# Nanobody mutations against an SRPBCC domain-containing protein

Target, an SRPBCC domain-containing protein from the Bacteroidota/Chlorobiota group: MADINHRITIKASAKKIYELIATKEGIQKWLTKEDGWKIKGKENLGDTLLFYFGENHHEMRVSKLETNKEVKWDCTVGHPEWIGTSVTFIIESKGDENILHFAHKGWTKQTNFFKQCNQVWEGSLIDIKNVVEAK

Starting nanobody, numbered sequentially along the chain: QVQLVESGGGLVQAGDSLRLSCAASGLRPESAIMGWFRQAPGREREFVASIRGNGDSDYGTDSVKGRFAISRDNAKNTMYLQMNSLKPEDTAVYYCAALQLYLFRPGRVYWGQGTQVTVSS

Predicted structure:
């Protein structure tokens, strides 16, 4: 079992960060830039978010939703290496700033695709920071 | 549509320095690996250096590693190759390359058109 872990310090409120990771509108601002994804479904606890890329999609069940603190998605449909994994975002307050802790847990092997996703997720956190810190 | 445009090539003397630039458009720099390759007449294209979105770099040979330095400015979506202590054997067309990475599909490679570097003795 292998996990992807990243963290980034963001000069913005926990509420603004949470809105970017917990809502379809927010996620679209950073996740779909270059990949051409469309996001459908619902973002409430127990609901499924559907991330479309052309004819393919991933289904991510919202398994944890703690306002301004944590969002968790479980992959139930999609790429074979993603199925059974979970994506977590945890917001930790640190003075005037917040630390966004990211994990993509439960990979069975560190494949080339795992390594690719590891790098893309790191860039995604930078994208989240840039979006939320912009005017 | 990703485009890569090299600049900074030219004719220099052995021992001189030269800085190549590669301006990217349409590339997400944080999730891309960028690099330089070179091809001298009659030879195969060879890896020179690469740099990840986080700044980690790799070099093709020890000779290059000691003389060349790769860097990138993600805000400008531009990569650089600082070439010091140039030798005639560094004469080649230098190509910028980028590997755009994705969460759901294989990465895609893009190439620039190349810039000539000529080092006279």
């Amino acid at each position: 079992m292998a996990d992807i872990n990243h963290r980034i310090t963001i000069k913005a409120s926990a509420k603004k960060i949470y809105e970017l990771i917990a809502t379809k509108e927010g996620i679209q601002k950073w996740l779909t830039k270059e990949d051409g994804w469309k996001i459908k479904g619902k973002e409430n606890l127990g609901d499924t978010l559907l991330f479309y890329f052309g004819e393919n999609h991933h289904e991510m069940r919202v398994s944890k939703l703690e306002t301004n603190k944590e969002v968790k998605w479980d992959c139930t449909v999609g790429h074979p290496e993603w199925i059974g994994t979970s994506v977590t975002f945890i917001i930790e307050s640190k003075g005037d700033e917040n630390i966004l802790h990211f994990a993509h847990k439960g990979w069975t092997k560190q494949t080339n695709f795992f390594k690719q996703c590891n790098q893309v997720w790191e860039g995604s956190l930078i994208d989240i920071k840039n979006v939320v810190e912009a005017k | 549509q990703v485009q890569l445009v090299e600049s900074g090539g030219g004719l220099v003397q052995a021992g001189d320095s030269l800085r190549l630039s590669c301006a990217a458009s349409g590339l997400r720099p944080e999730s891309a690996i960028m690099g330089w390759f070179r091809q001298a007449p009659g030879r195969e294209r060879e890896f020179v250096a690469s740099i990840r979105g986080n700044g980690d770099s790799d070099y093709g040979t020890d000779s290059v590693k000691g003389r060349f330095a790769i860097s990138r400015d993600n805000a400008k979506n531009t990569m650089y190759l600082q070439m010091n202590s140039l030798k005639p054997e560094d004469t080649a067309v230098y190509y910028c390359a980028a590997l755009q990475l994705y969460l759901f599909r294989p990465g895609r490679v893009y190439w620039g058109q190349g810039t000539q570097v000529t080092v006279s003795s």

All structures and outcomes here are model predictions, with no experimental testing behind them.

## 1. R28Y, G53Y, L103F

Together, R28Y (CDR1), G53Y (CDR2) and L103F (CDR3) are expected to enhance affinity greatly, making this candidate the current lead. The starting nanobody cannot be placed reliably on the target. Now Y28 lies against target T32 and K33, and Y53 against I126. F103 sits among target L31, T32, F53, W82, V120 and W121, a largely hydrophobic pocket that plausibly suits an aromatic ring, though no mutation can be credited alone.

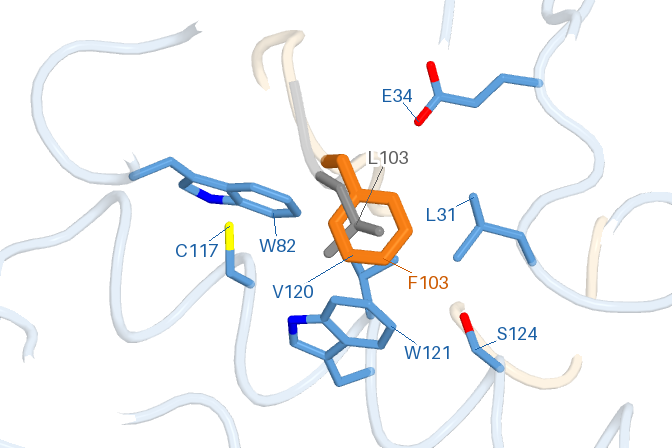
L103F, with the old side chain gray, the new one orange, and target residues including L31, W82, V120 and W121 blue. In every panel, a dashed line is a polar contact in that particular model; some don't hold up in repeat predictions, and the text doesn't count them.

## 2. Y28H

Y28H in CDR1 scores below the current lead. Histidine stays against target K33 and hydrogen-bonds to its backbone, but leaves T32, while binder E30 loses its salt bridge to K33. The larger tyrosine ring may seat this loop better.

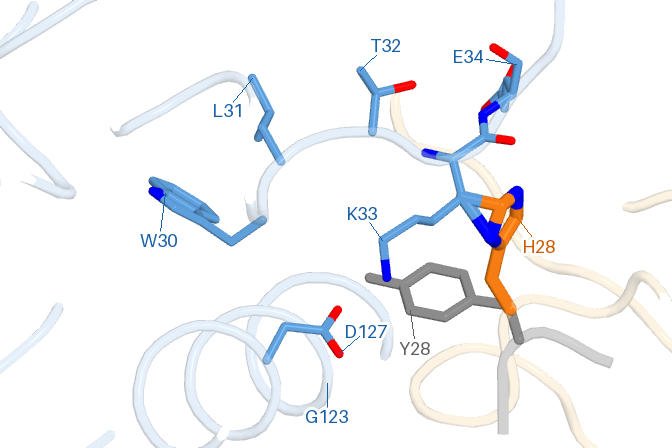
Y28H beside target T32, K33 and E34.

## 3. E30R, N54S, F103L, R105E

Combining E30R (CDR1), N54S (CDR2), F103L and R105E (both CDR3) is expected to reduce affinity sharply. R30 forms a salt bridge with target D127, but S54 drops the hydrogen bond to target E122, and L103 no longer reaches target L31, T32 or F53. Poorer filling of the pocket is one possible cause.

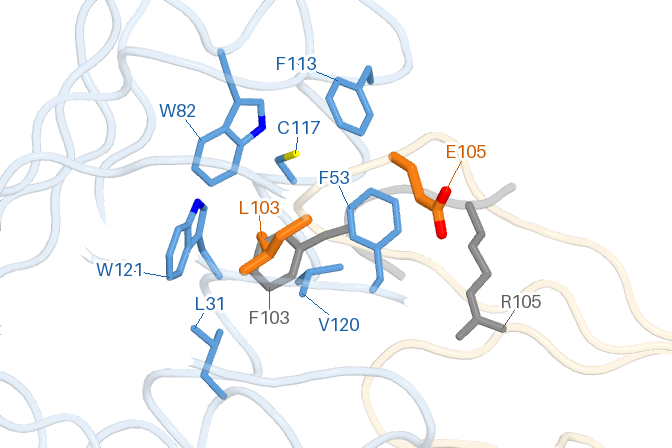
F103L and R105E with target F53, W82, V120 and W121.

## 4. E30T

With E30T in CDR1, the candidate scores above the current lead and replaces it. Glutamate pairs with target K33 and hydrogen-bonds to N130, but lies near the like charge of D127. Threonine keeps the packing against target G123, I126 and D127, and hydrogen-bonds to D127 and the G123 backbone. Exchanging repulsion for these bonds appears to outweigh the lost salt bridge.

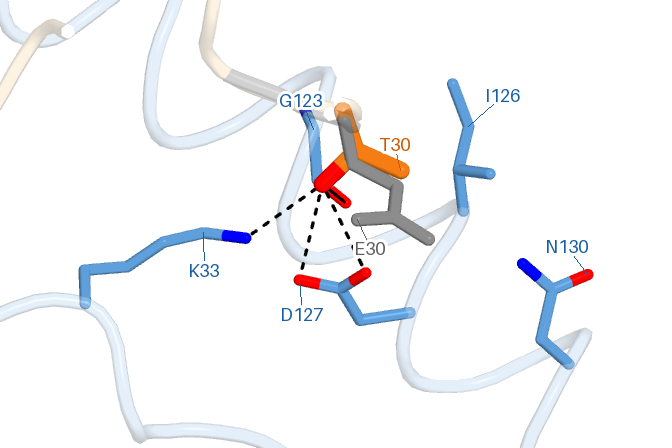
E30T among target K33, G123, I126, D127 and N130.

## 5. I33Q, L101I, G107L

The candidate carrying I33Q in CDR1 with L101I and G107L in CDR3 scores far below the current lead. Binder position 33 only grazes target Q119 either way. I101 extends leucine's Q119 contact to target Q116 and V120, and L107 rests against Q116, which glycine hardly reaches. These added contacts do not explain the drop.

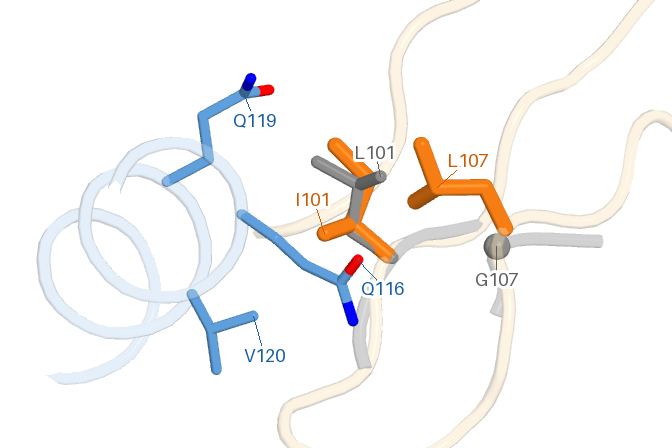
L101I and G107L near target Q116, Q119 and V120.

## 6. S31Y, Y53R, F104L

S31Y (CDR1), Y53R (CDR2) and F104L (CDR3) are jointly expected to reduce affinity severely, and no dependable binding geometry emerges. In the current lead, S31 skims target V120 and G123, Y53 covers I126, and F104 contacts target F53, N56, H58, H79, W82 and F113. Crowding at position 31 or losing either aromatic ring could be responsible.

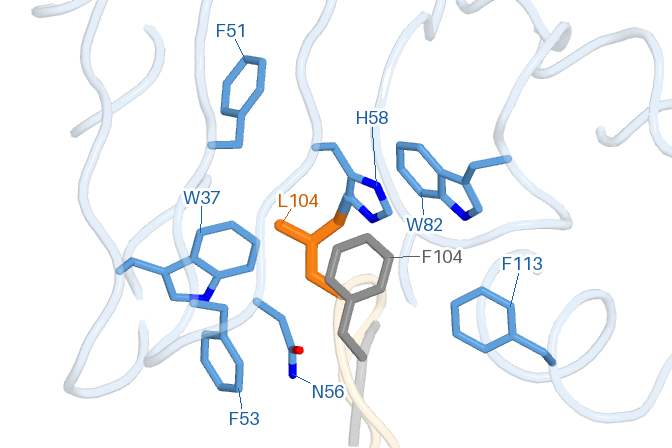
F104L with target F53, N56, H58, W82 and F113.

## 7. Y28T, T30E, F103W

Y28T and T30E in CDR1, with F103W in CDR3, score far below the current lead and leave the nanobody's placement uncertain. The mutations remove the ring against target K33, undo the favorable threonine beside D127, and enlarge the side chain facing W82 and W121. Tryptophan may be too bulky, but its effect is not isolated.

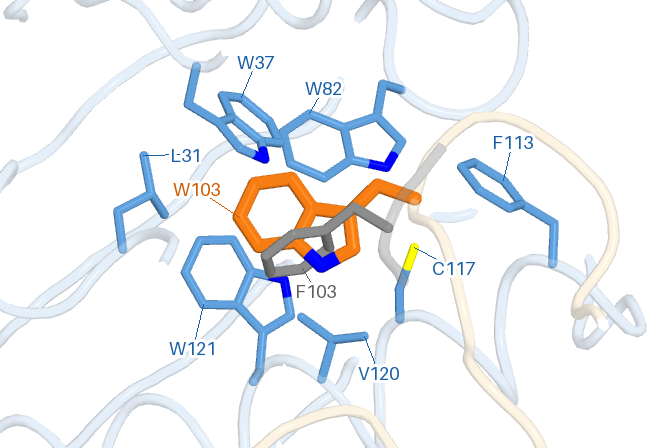
F103W with target W82, C117, V120 and W121.

## 8. L101T

On its own, L101T in CDR3 is expected to reduce affinity. Leucine leans on target Q119, whereas the shorter threonine only brushes Q119 and V120. Lost packing along this helix may matter when nothing else replaces it.

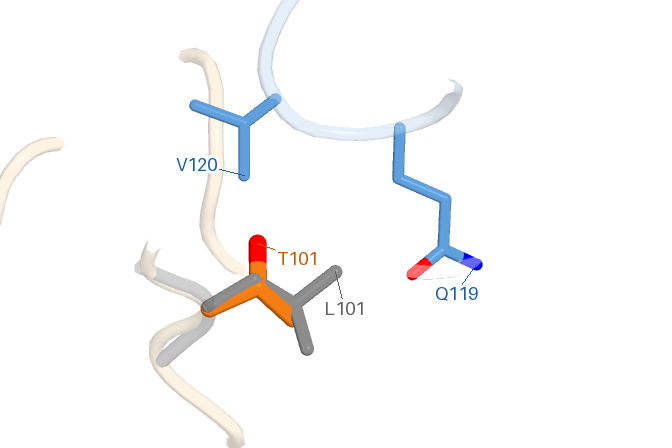
L101T beside target Q119 and V120.

## 9. S31T

S31T in CDR1 scores about level with the current lead, so serine stays. The added methyl group turns glancing contact with target V120 and G123 into closer packing, without a clear predicted benefit.

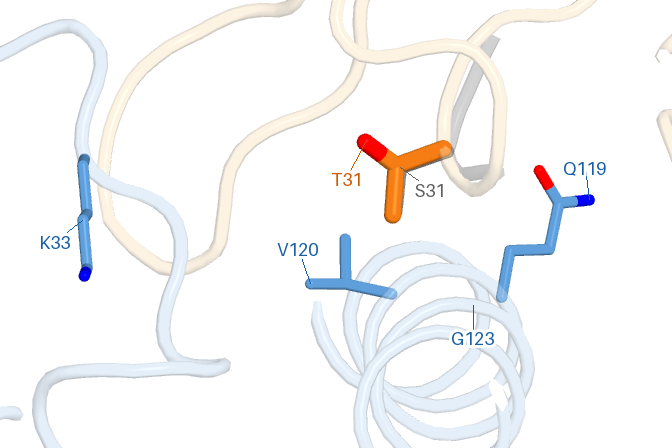
S31T near target Q119, V120 and G123.

## 10. F104K

A large reduction in affinity is expected from F104K in CDR3. Lysine still lies along target F53, N56 and H58 and hydrogen-bonds to the H57 backbone, but gives up H79, W82 and F113. Neighboring binder F103 also loses contact with target Q116 and C117. A flexible, charged chain seems a poor substitute for a ring on this aromatic surface.

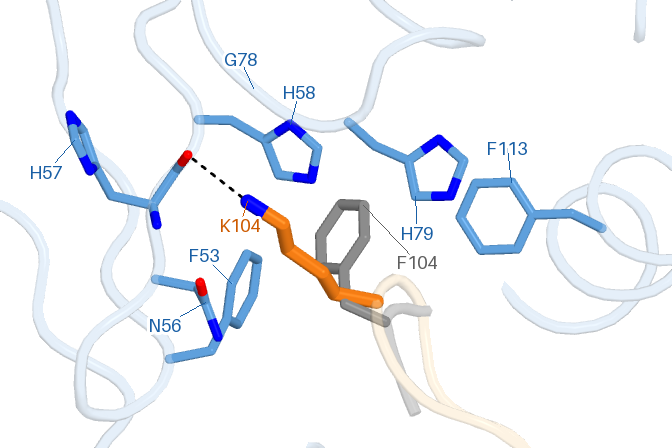
F104K among target F53, N56, H57, H58, H79 and F113.

## 11. Y28P

The CDR1 mutation Y28P scores below the current lead. Tyrosine's packing against target K33 disappears, and proline finds no lasting contact. Binder T30 also loses its hydrogen bond to the target G123 backbone, suggesting that the loop shifts.

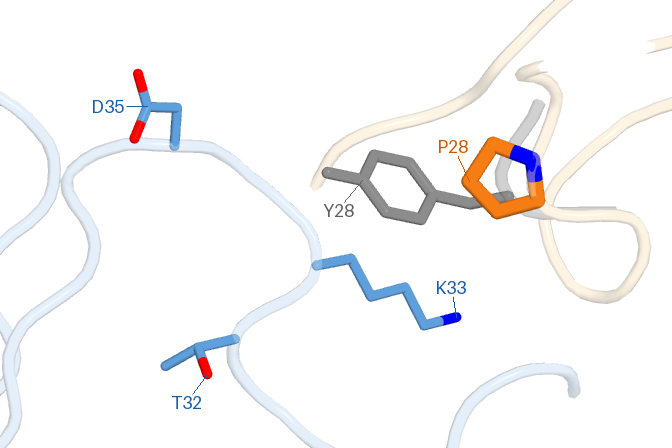
Y28P near target T32, K33 and D35.

## 12. I33M

Predicted affinity is essentially unchanged by I33M in CDR1, and the current lead keeps isoleucine. Both side chains only just reach target Q119, which probably explains why the exchange matters little.

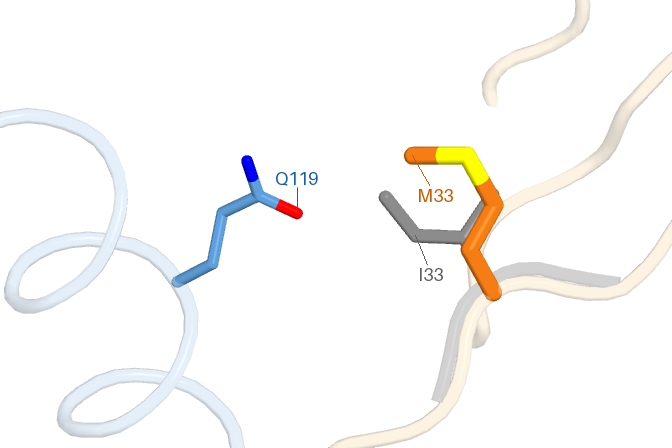
I33M beside target Q119.

## 13. F103T

F103T in CDR3 is expected to reduce affinity greatly. Threonine touches target L31, W82 and W121 but loses C117, V120 and the backbone hydrogen bonds to E34 and Q116. Binder F104 also comes away from target H79 and F113. This single mutation suggests that phenylalanine both fills the pocket and positions its neighbors.

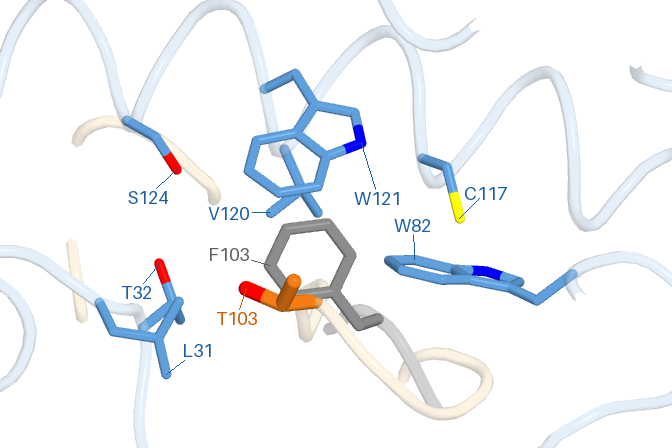
F103T with target L31, W82, C117, V120 and W121.

## 14. L101E

With L101E in CDR3, the candidate scores far below the current lead. Packing against target Q119 gives way to marginal contact with Q116, Q119 and V120. The larger loss than with threonine may reflect the cost of bringing an unpaired charge to the interface.

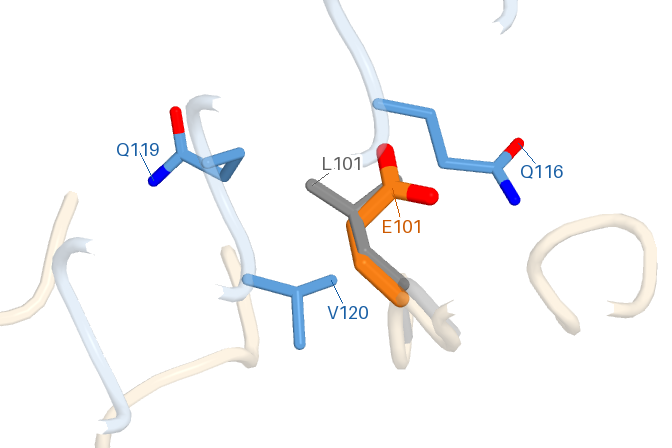
L101E facing target Q116, Q119 and V120.

## 15. S31T, N54T, L101G, R105E

S31T (CDR1), N54T (CDR2), L101G and R105E (both CDR3) are together expected to enhance affinity, and the candidate becomes the current lead. T31 packs against target V120 and G123, and its backbone hydrogen-bonds to Q119, while position 54 remains peripheral. E105 keeps the backbone bond to target Q116 but loses arginine's salt bridge to E34.

G101 surrenders leucine's packing against target Q119, yet binder I33 now packs there. Binder Y28 gains a hydrogen bond to target E34, and Y102 moves from E34 to W37. Glycine may let the loops resettle, but only S31T has been tried alone, with a neutral result.

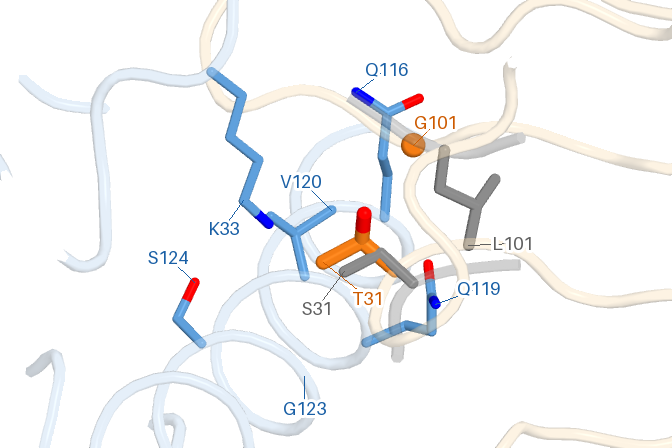
S31T and L101G along target Q116, Q119, V120 and G123.

## The resulting design

Candidate 15 is the best overall and scores far above the start, with a confidently predicted interface. It carries R28Y, E30T, S31T, G53Y, N54T, L101G, L103F and R105E.

Final sequence: QVQLVESGGGLVQAGDSLRLSCAASGLYPTTAIMGWFRQAPGREREFVASIRYTGDSDYGTDSVKGRFAISRDNAKNTMYLQMNSLKPEDTAVYYCAALQGYFFEPGRVYWGQGTQVTVSS

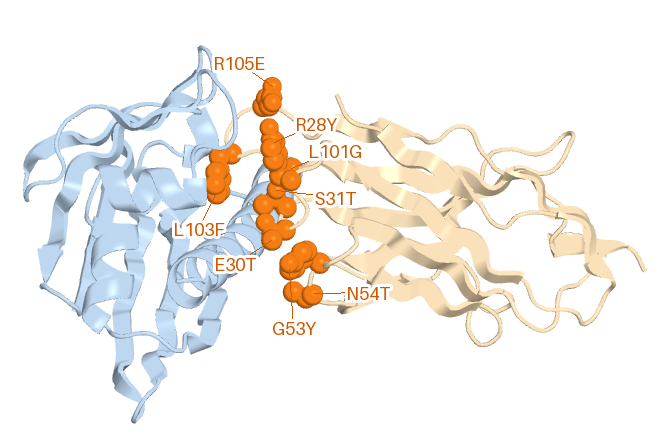
The final complex, with the target pale blue, the binder pale orange, and side chains that differ from the start as orange spheres.

## What this target wants from a binder

The predictions favor phenylalanines at binder positions 103 and 104. In the final design, F103 fills the pocket of target L31, F53, W82, V120 and W121, while F104 lies across N56, H57, H58, G78 and H79. The backbone of binder residues 102, 105 and 107 hydrogen-bonds to target Q116.

In CDR1, they favor tyrosine at 28, against target K33 and E34, and a small, neutral hydrogen-bonding residue at 30, beside target G123 and D127. Binder T31, I33 and Y53 add packing along the target helix and R52 pairs with target E122, though their individual value is unestablished.

The models disfavor a small polar residue at 103, lysine at 104, histidine or proline at 28, and glutamate at 30 or 101. Position 101 depends on context: leucine scores above threonine, yet glycine works alongside its accompanying mutations.